Biochemist: The target is an ABM domain-containing protein from Rotaria: MTESDIHYIVDIYIKLESVEKVRAMLLKIVQDSRNQDGCMEYELFENLNDQSNFMFIETWGNEAAFENHSQSDHIQQASLDINSYLAKATDIKRYKYLKIPSKQLNTRNKSRFCTLF

The starting binder is a nanobody, numbered sequentially along its chain: QVQLVESGGGLVQAGDSLTLSCAASGRTFSTYLMGWFRQHPGKEREFVASISRRGGSTYYADSVKGRFTISRDDVKNMVYLQMNSLKPEDTAVYYCAALVIDVSSGRWSLHIYWGQGTQVTVSS

In silico complex, binder last:
């Protein structure tokens, strides 16, 4: 993971009656995307409190890699296949990793983990 | 911003072949996924075939696989659907489609441009 990496949270909302069918389509997107140039992480999650909601967590080396991914053949076809099953618009949020500055850490080693009892 | 015009539909007999054409106007034709859909009487449009940007990949509905072939000519801005071994159940209005994905707004925006359609009727 580098500071140039960009992290994407992609929330997809599926009509409840179609969730089982669409889950397989979303898993295939993960399989087809992991080997694309610039892909560092591509994972799919179900929302435990909202059965309509799936979330991708994606890490790409730069914005161009994500843009090429978004326009790739398997994504365009998957988007066409899934479109009629969407309950609402797909949301994309973009994040950069915030590293703790080395100068603030350099005076001694300290544990960052909670103490277990 | 894409205009699509289908042609080549008509009345044919079962077992015949037919080629549909789609002329695309507008910029950046080579950047679109292009496809064919069809609409049977009283039904919703259904996917028939698609071809990726620059022709690298093709996809077909199971009902037409092996009989239909999609192709594109990015110089002429044309998409074709070769339909072989036509059956009465292939009777429908056929629509050319162009798919555009835009992710720049913090949303996944998908827009499909449609042609006006061309009728294909297959008699037994």
């Amino acid at each position: 993971m580098t500071e140039s990496d960009i992290h994407y949270i992609v929330d997809i909302y599926i009509k409840l009656e179609s969730v089982e069918k669409v889950r397989a389509m979303l898993l295939k997107i993960v399989q087809d995307s992991r080997n694309q140039d610039g892909c560092m992480e591509y994972e799919l999650f179900e929302n435990l409190n909202d059965q309509s909601n799936f979330m991708f967590i994606e890490t790409w080396g730069n914005e161009a890699a994500f843009e090429n991914h978004s326009q790739s053949d398997h994504i365009q076809q998957a988007s066409l296949d899934i479109n009629s099953y969407l309950a609402k618009a797909t949301d994309i949020k973009r994040y950069k990793y915030l590293k703790i500055p080395s100068k603030q850490l350099n005076t001694r080693n300290k544990s960052r983990f909670c103490t277990l009892f | 911003q894409v205009q699509l015009v289908e042609s080549g539909g008509g009345l044919v007999q079962a077992g015949d072949s037919l080629t549909l054409s789609c002329a695309a106007s507008g910029r950046t034709f080579s950047t679109y996924l292009m496809g064919w859909f069809r609409q049977h009487p009283g039904k919703e449009r259904e996917f028939v075939a698609s071809i990726s940007r620059r022709g690298g990949s093709t996809y077909y509905a199971d009902s037409v696989k092996g009989r239909f072939t999609i192709s594109r000519d990015d110089v002429k801005n044309m998409v074709y659907l070769q339909m072989n071994s036509l059956k009465p159940e292939d009777t429908a209005v056929y629509y050319c489609a162009a798919l555009v994905i835009d992710v720049s707004s913090g949303r996944w925006s998908l827009h499909i441009y449609w042609g006006q359609g061309t009728q294909v009727t297959v008699s037994s």

How does it sit?

Structural biologist: All structures and binding effects here come from computation, not laboratory measurement. The nanobody's CDR1, CDR2 and framework meet the target's helical stretch around Asp73, Gln76, Gln77 and Leu80, while CDR3 reaches across to target Phe66 and Ile92.

Biochemist: Take Tyr59Leu in CDR2, where the tyrosine rests against target Gln77.

Structural biologist: It is computed to be strongly unfavorable, leaving no reliable binding pose. A flat ring may support that glutamine better than a branched side chain.

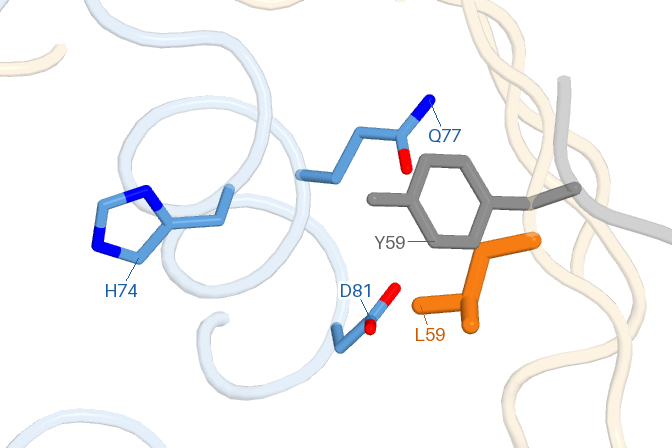
Tyr59Leu near target His74, Gln77 and Asp81, with the old side chain gray, the new one orange and target residues blue. Throughout, dashed lines are the polar contacts of just the one model drawn; the description keeps to bonds found in a majority of the models.

Biochemist: And Leu33Phe in CDR1? The leucine touches target Gln76.

Structural biologist: That is computed to be strongly favorable, giving a new best design so far. Phe33 spans target Gln76, Gln77 and Leu80, and binder Phe47 gains contact with Gln77. The broad ring probably covers this helix face more fully.

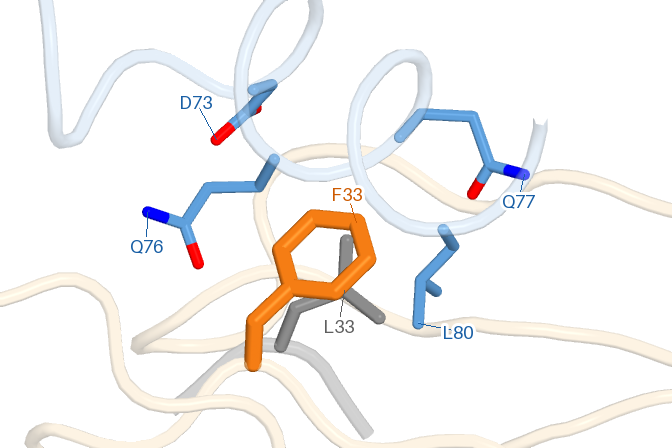
Leu33Phe with target Asp73, Gln76, Gln77 and Leu80.

Biochemist: With Phe33 kept, what about Trp108Tyr? This CDR3 tryptophan lies against target Phe66, Ser70, Ile75, Thr90 and Ile92.

Structural biologist: The edit is computed to be unfavorable. Tyrosine hydrogen-bonds to target Ser79 but gives up Phe66, Ser70 and Ile75, and the bond apparently cannot repay that lost packing.

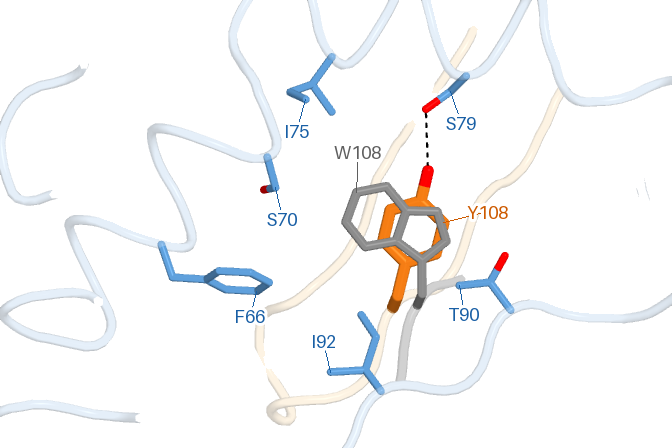
Trp108Tyr with target Phe66, Ser70, Ile75, Ser79, Thr90 and Ile92.

Biochemist: Suppose Phe33His joins Ser52Lys and Arg53Tyr in CDR2. Besides Phe33's helix contacts, Ser52 hydrogen-bonds to target Asp73, and Arg53 touches target Gln71.

Structural biologist: Together they are computed to be strongly unfavorable. The binder's placement becomes uncertain, and no edit can be singled out.

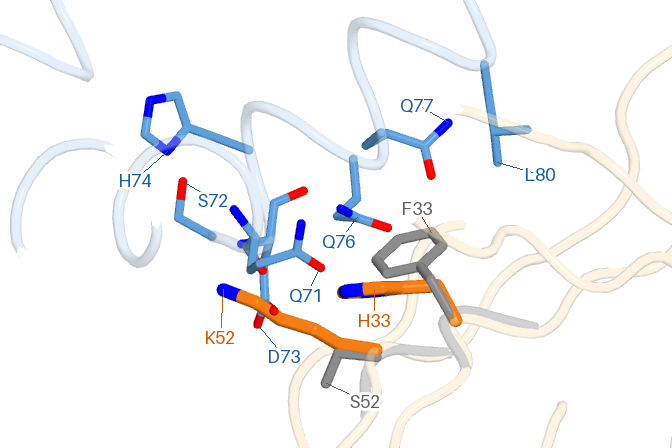
Phe33His and Ser52Lys laid onto the earlier pose, near target Asp73, Gln76 and Gln77.

Biochemist: Gly106 in CDR3 only grazes target Ile92 and Arg94. How does Gly106Asn fare?

Structural biologist: It is computed to be unfavorable. Its backbone hydrogen-bonds to that of target Ile92, and binder Ile101 gains Ile75, but binder Val103 loses Ser70. The loop may be rearranging at a net cost.

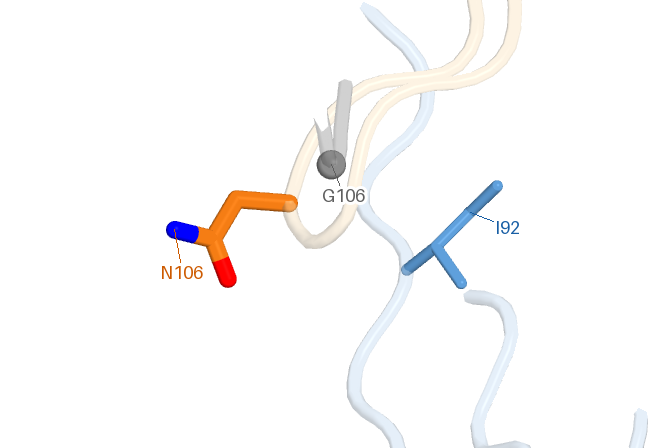
Gly106Asn beside target Ile92, with the old binder laid onto the new pose.

Biochemist: And Gly106Tyr, at that same lightly touching position?

Structural biologist: This too is computed to be unfavorable. The ring merely brushes target Arg94, so it may sacrifice glycine's flexibility for little return.

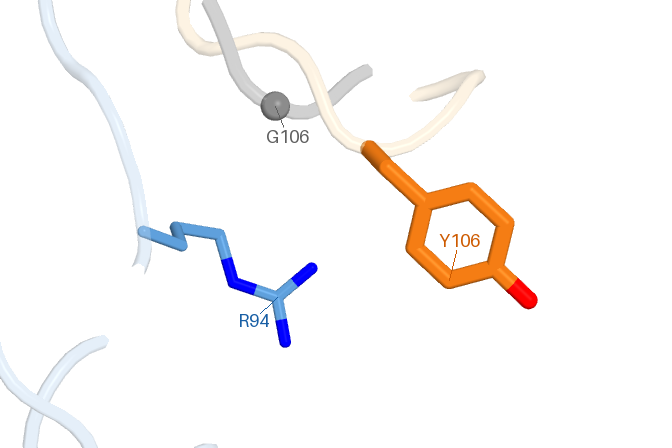
Gly106Tyr beside target Arg94.

Biochemist: Consider Phe33Ser, Gly56Arg and Ile101Leu. Phe33 covers the helix, CDR2's Gly56 skims target Asp73, and CDR3's Ile101 touches target Gln76 while its backbone bonds to Gln71.

Structural biologist: The mutant is computed to be strongly unfavorable, with no dependable pose. Losing the ring is a plausible cause, though not an isolated one.

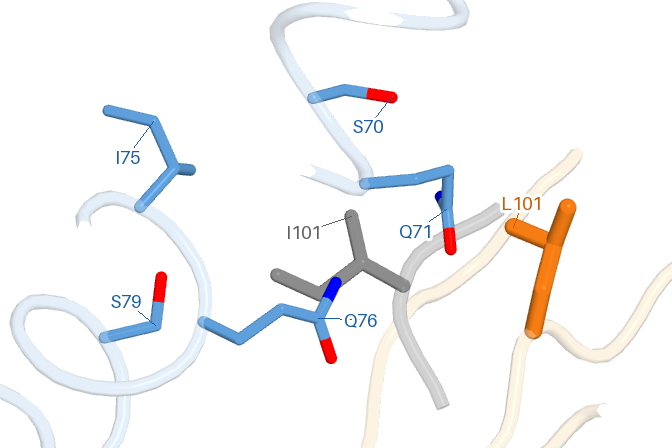
Ile101Leu laid onto the earlier pose, near target Ser70, Gln71 and Gln76.

Biochemist: What does Phe33Ile do alone, replacing the ring on target Gln76, Gln77 and Leu80?

Structural biologist: Its effect is computed to be strongly unfavorable, and the pose is uncertain. Since leucine did support a pose, greasiness seems insufficient; isoleucine's branching near the backbone may fit poorly.

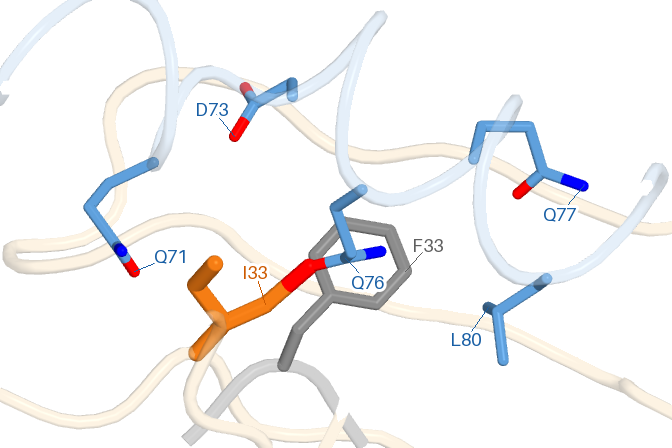
Phe33Ile with target Asp73, Gln76, Gln77 and Leu80.

Biochemist: Now Phe33Arg, Gly106Glu and Trp108Tyr, changing the ring on the helix, the glycine near target Arg94 and the tryptophan against Phe66 and Ile92?

Structural biologist: That combination is computed to be strongly unfavorable, without a credible pose. Trp108Tyr already cost something alone, and arginine may suit the surface around Leu80 poorly.

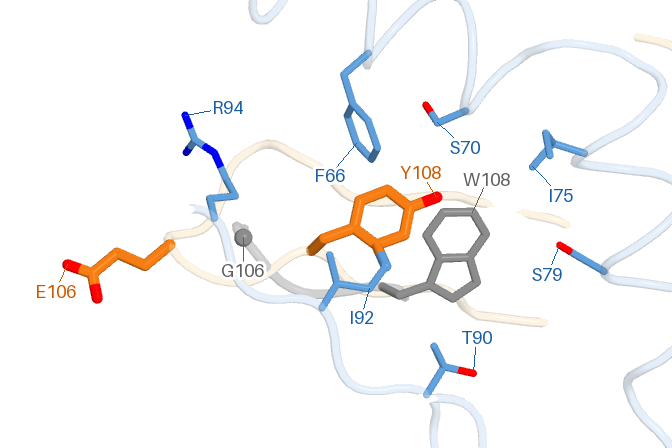
Trp108Tyr and Gly106Glu near target Phe66, Ile92 and Arg94.

Biochemist: And Phe33Gly, Gly106Asp and Trp108Tyr, altering those same contacts?

Structural biologist: Again the result is computed to be strongly unfavorable, with the placement unresolved. Glycine would strip away position 33's packing, but the edits' shares are unknown.

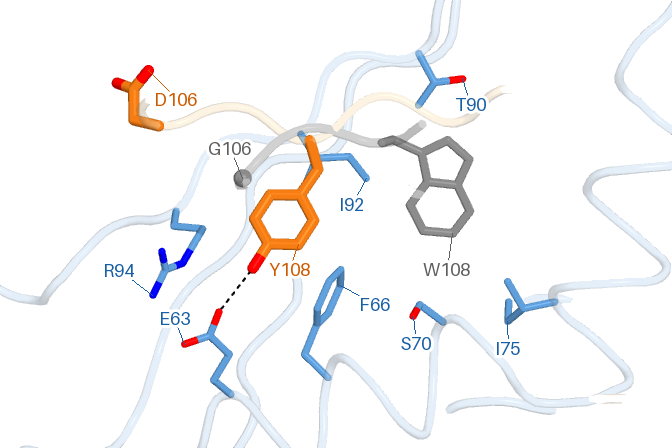
Trp108Tyr and Gly106Asp near target Phe66, Ile92 and Arg94.

Biochemist: Ser57 in CDR2 touches and hydrogen-bonds to target Asp73. What of Ser57Asn?

Structural biologist: It is computed to be unfavorable. Asparagine keeps the bond, and binder Phe47 gains Leu80, but Phe33 loses Leu80 and binder Leu99 loses Gln76. The larger side chain may nudge the binder's seating.

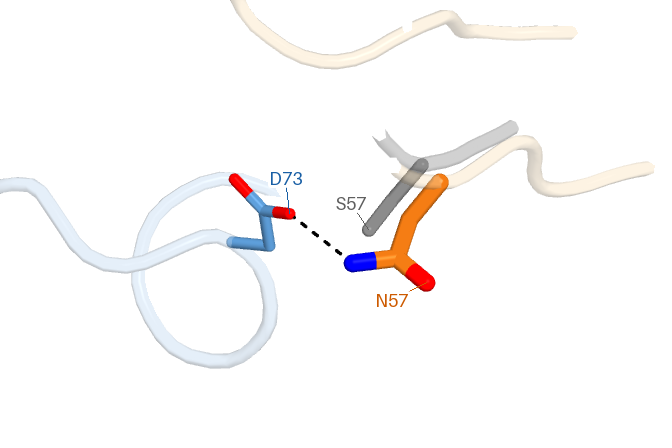
Ser57Asn beside target Asp73.

Biochemist: Then Phe33Ile, Ser57Asp and Ile112Ala? Those replace the ring on the helix, the serine bonded to Asp73 and a CDR3 isoleucine grazing target Leu80 and Asn83.

Structural biologist: They are computed to be strongly unfavorable, with no trustworthy pose. Phe33Ile did that alone, though Asp57 might also repel Asp73.

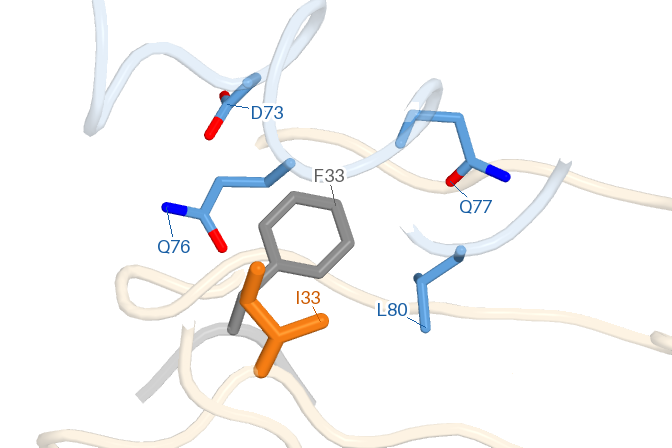
Phe33Ile near target Gln76, Gln77 and Leu80.

Biochemist: What about Leu99Val, Leu110Ile and Ile112Val, all in CDR3? Leu99 contacts target Gln76 and Leu80, Leu110 contacts Ser79, and Ile112 lightly meets Leu80 and Asn83.

Structural biologist: The set is computed to be favorable, and all three enter the best design so far. The pose shifts: Val99 adds target Ser79, Val112 settles against Ser79 and Asn83, and Ile110 only grazes Ser79. Framework Glu44 gains a salt bridge to target Lys21 and a hydrogen bond to Tyr85. Binder Tyr59 takes over bonding to Asp73 from Ser52 and Ser57. Shorter side chains may permit this reseating, but no edit earns individual credit.

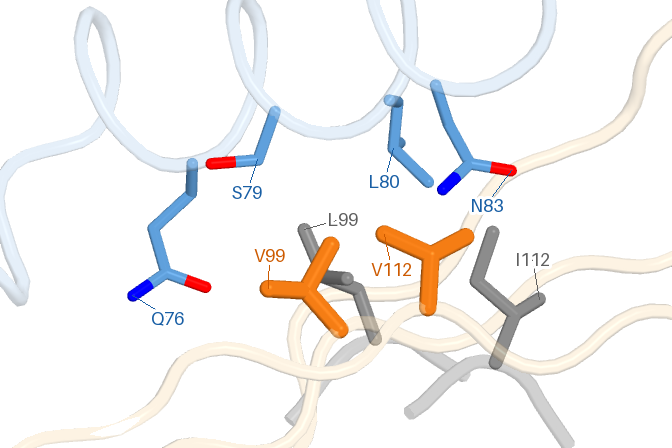
Leu99Val and Ile112Val with target Gln76, Ser79, Leu80 and Asn83.

Biochemist: From there, take Phe33Tyr, Ser57Ala and Tyr59Phe. Phe33 now also reaches target Asp73, which Ser57 skims and Tyr59 hydrogen-bonds to.

Structural biologist: These are computed to be about neutral and are not kept. Tyr33 adds a hydrogen bond to Gln77, Phe59 touches Asp73 without bonding, and Ala57 stays marginal. Both rings remain, perhaps preserving what matters.

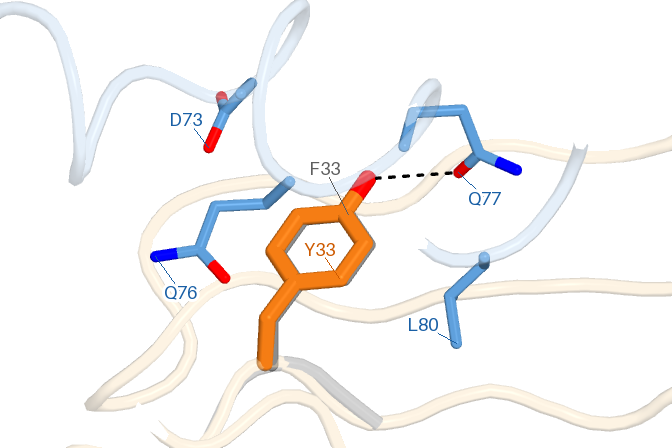
Phe33Tyr with target Asp73, Gln76, Gln77 and Leu80.

Biochemist: And Trp108Tyr in this pose, where tryptophan lies against target Phe66, Glu67, Ser70 and Ile92?

Structural biologist: Here it is computed to be favorable and joins the best design so far. Tyrosine keeps Phe66 and Glu67, loses Ser70 and Ile92, and hydrogen-bonds to target Glu63. The shifted pose probably offers its hydroxyl a better partner, which would explain the reversal.

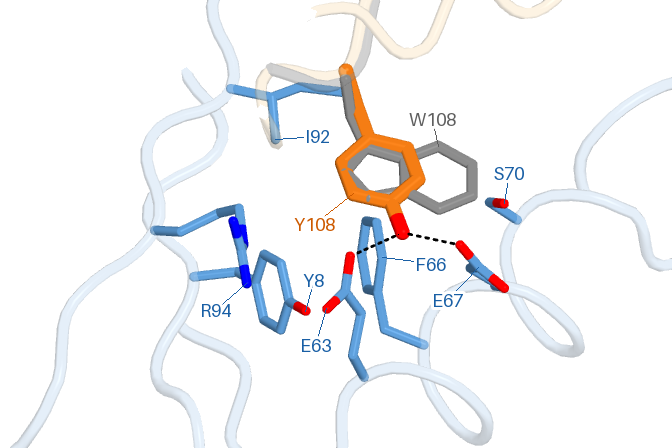
Trp108Tyr near target Glu63, Phe66, Glu67, Ser70 and Ile92.

Biochemist: Val99 sits against target Gln76 and Leu80. What happens with Val99Gln?

Structural biologist: That is computed to be strongly unfavorable. Glutamine hydrogen-bonds to target Gln76, Ser79 and the helix backbone, while binder Val112 loses Ser79 and binder Arg53 loses its bond to Gln71. Burying an amide where nonpolar valine or leucine fits may cost more than the new bonds return.

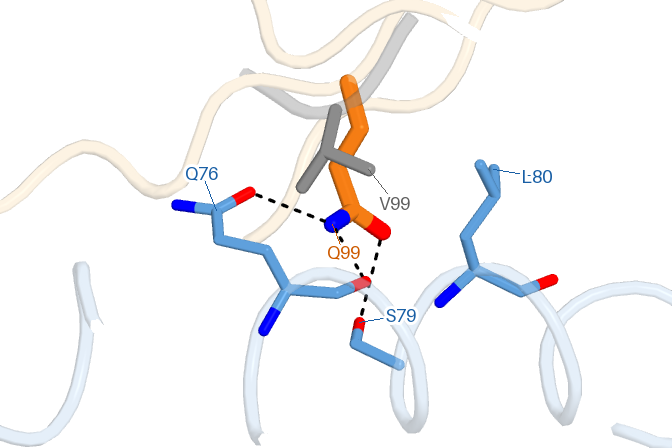
Val99Gln with target Gln76, Ser79 and Leu80.

Biochemist: How about Ser57Thr, Ser105Pro and Gly106Glu? Ser57 skims target Asp73, CDR3's Ser105 has no lasting contact, and Gly106's backbone bonds to target Arg94.

Structural biologist: The mutant is computed to be roughly neutral and is not kept. Thr57 stays marginal, Pro105 meets target Glu63, and Glu106 loses steady contact. Binder Val103 gains Glu67 as Tyr108 loses it, so gains and losses may cancel.

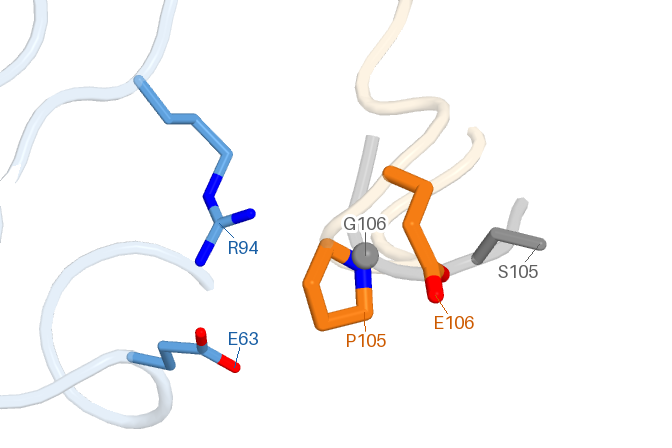
Ser105Pro and Gly106Glu near target Glu63 and Arg94, with the old binder laid onto the new pose.

Biochemist: And Arg107Thr, where the CDR3 arginine has no persistent target contact?

Structural biologist: It is computed to be essentially neutral, probably because threonine also stays off the target. Arg107 remains.

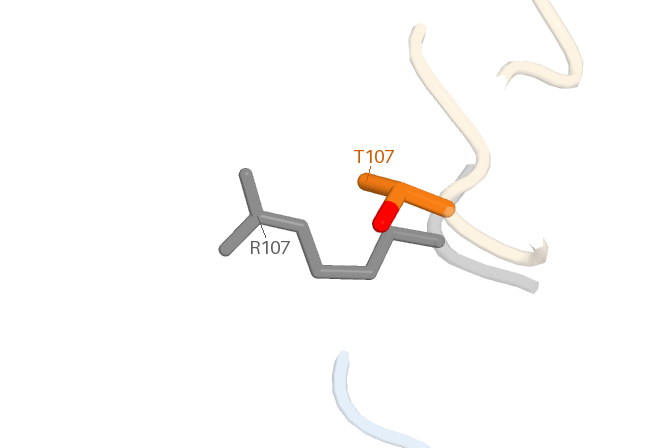
Arg107Thr, with no target residue close enough to draw.

Biochemist: Which design is best overall?

Structural biologist: The one carrying Leu33Phe, Leu99Val, Trp108Tyr, Leu110Ile and Ile112Val. It is computed to be far more favorable than the start, with a confidently modelled interface: QVQLVESGGGLVQAGDSLTLSCAASGRTFSTYFMGWFRQHPGKEREFVASISRRGGSTYYADSVKGRFTISRDDVKNMVYLQMNSLKPEDTAVYYCAAVVIDVSSGRYSIHVYWGQGTQVTVSS

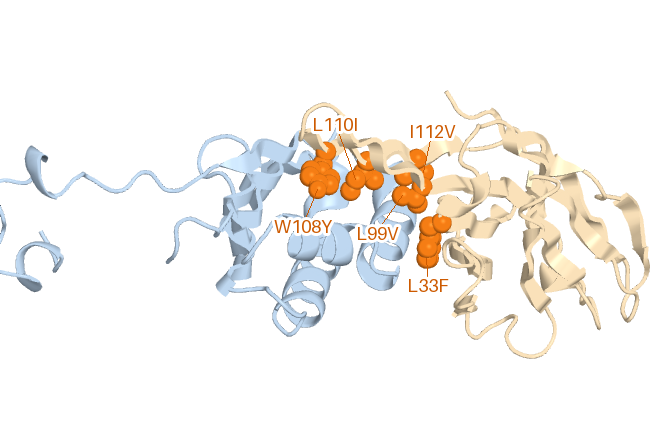
The final complex, target pale blue and binder pale orange, with side chains that differ from the start as orange spheres.

Biochemist: What does this target want from a binder?

Structural biologist: The predictions favor an aromatic ring at binder position 33 across target Asp73, Gln76, Gln77 and Leu80, and another at 59 beside Asp73. They favor compact nonpolar residues at 99 and 112 along the helix from Gln76 to Asn83, although those valines arrived together with Ile110. Position 108 needs an aromatic residue matched to the pose, here tyrosine against target Phe66 and bonded to Glu63.

Around this core, binder Phe37 and Phe47 add packing, while Glu44, Ser50, Arg53, Trp114 and the Gly106 backbone bond to target Lys21, Gln77, Gln71, Asn83 and Arg94, respectively. Position 107 appears tolerant.

The predictions argue against isoleucine at 33, leucine at 59, glutamine at 99 and, at least in the earlier pose, asparagine at 57 or asparagine or tyrosine at 106. Above all, they favor keeping the helix well packed over simply adding hydrogen bonds.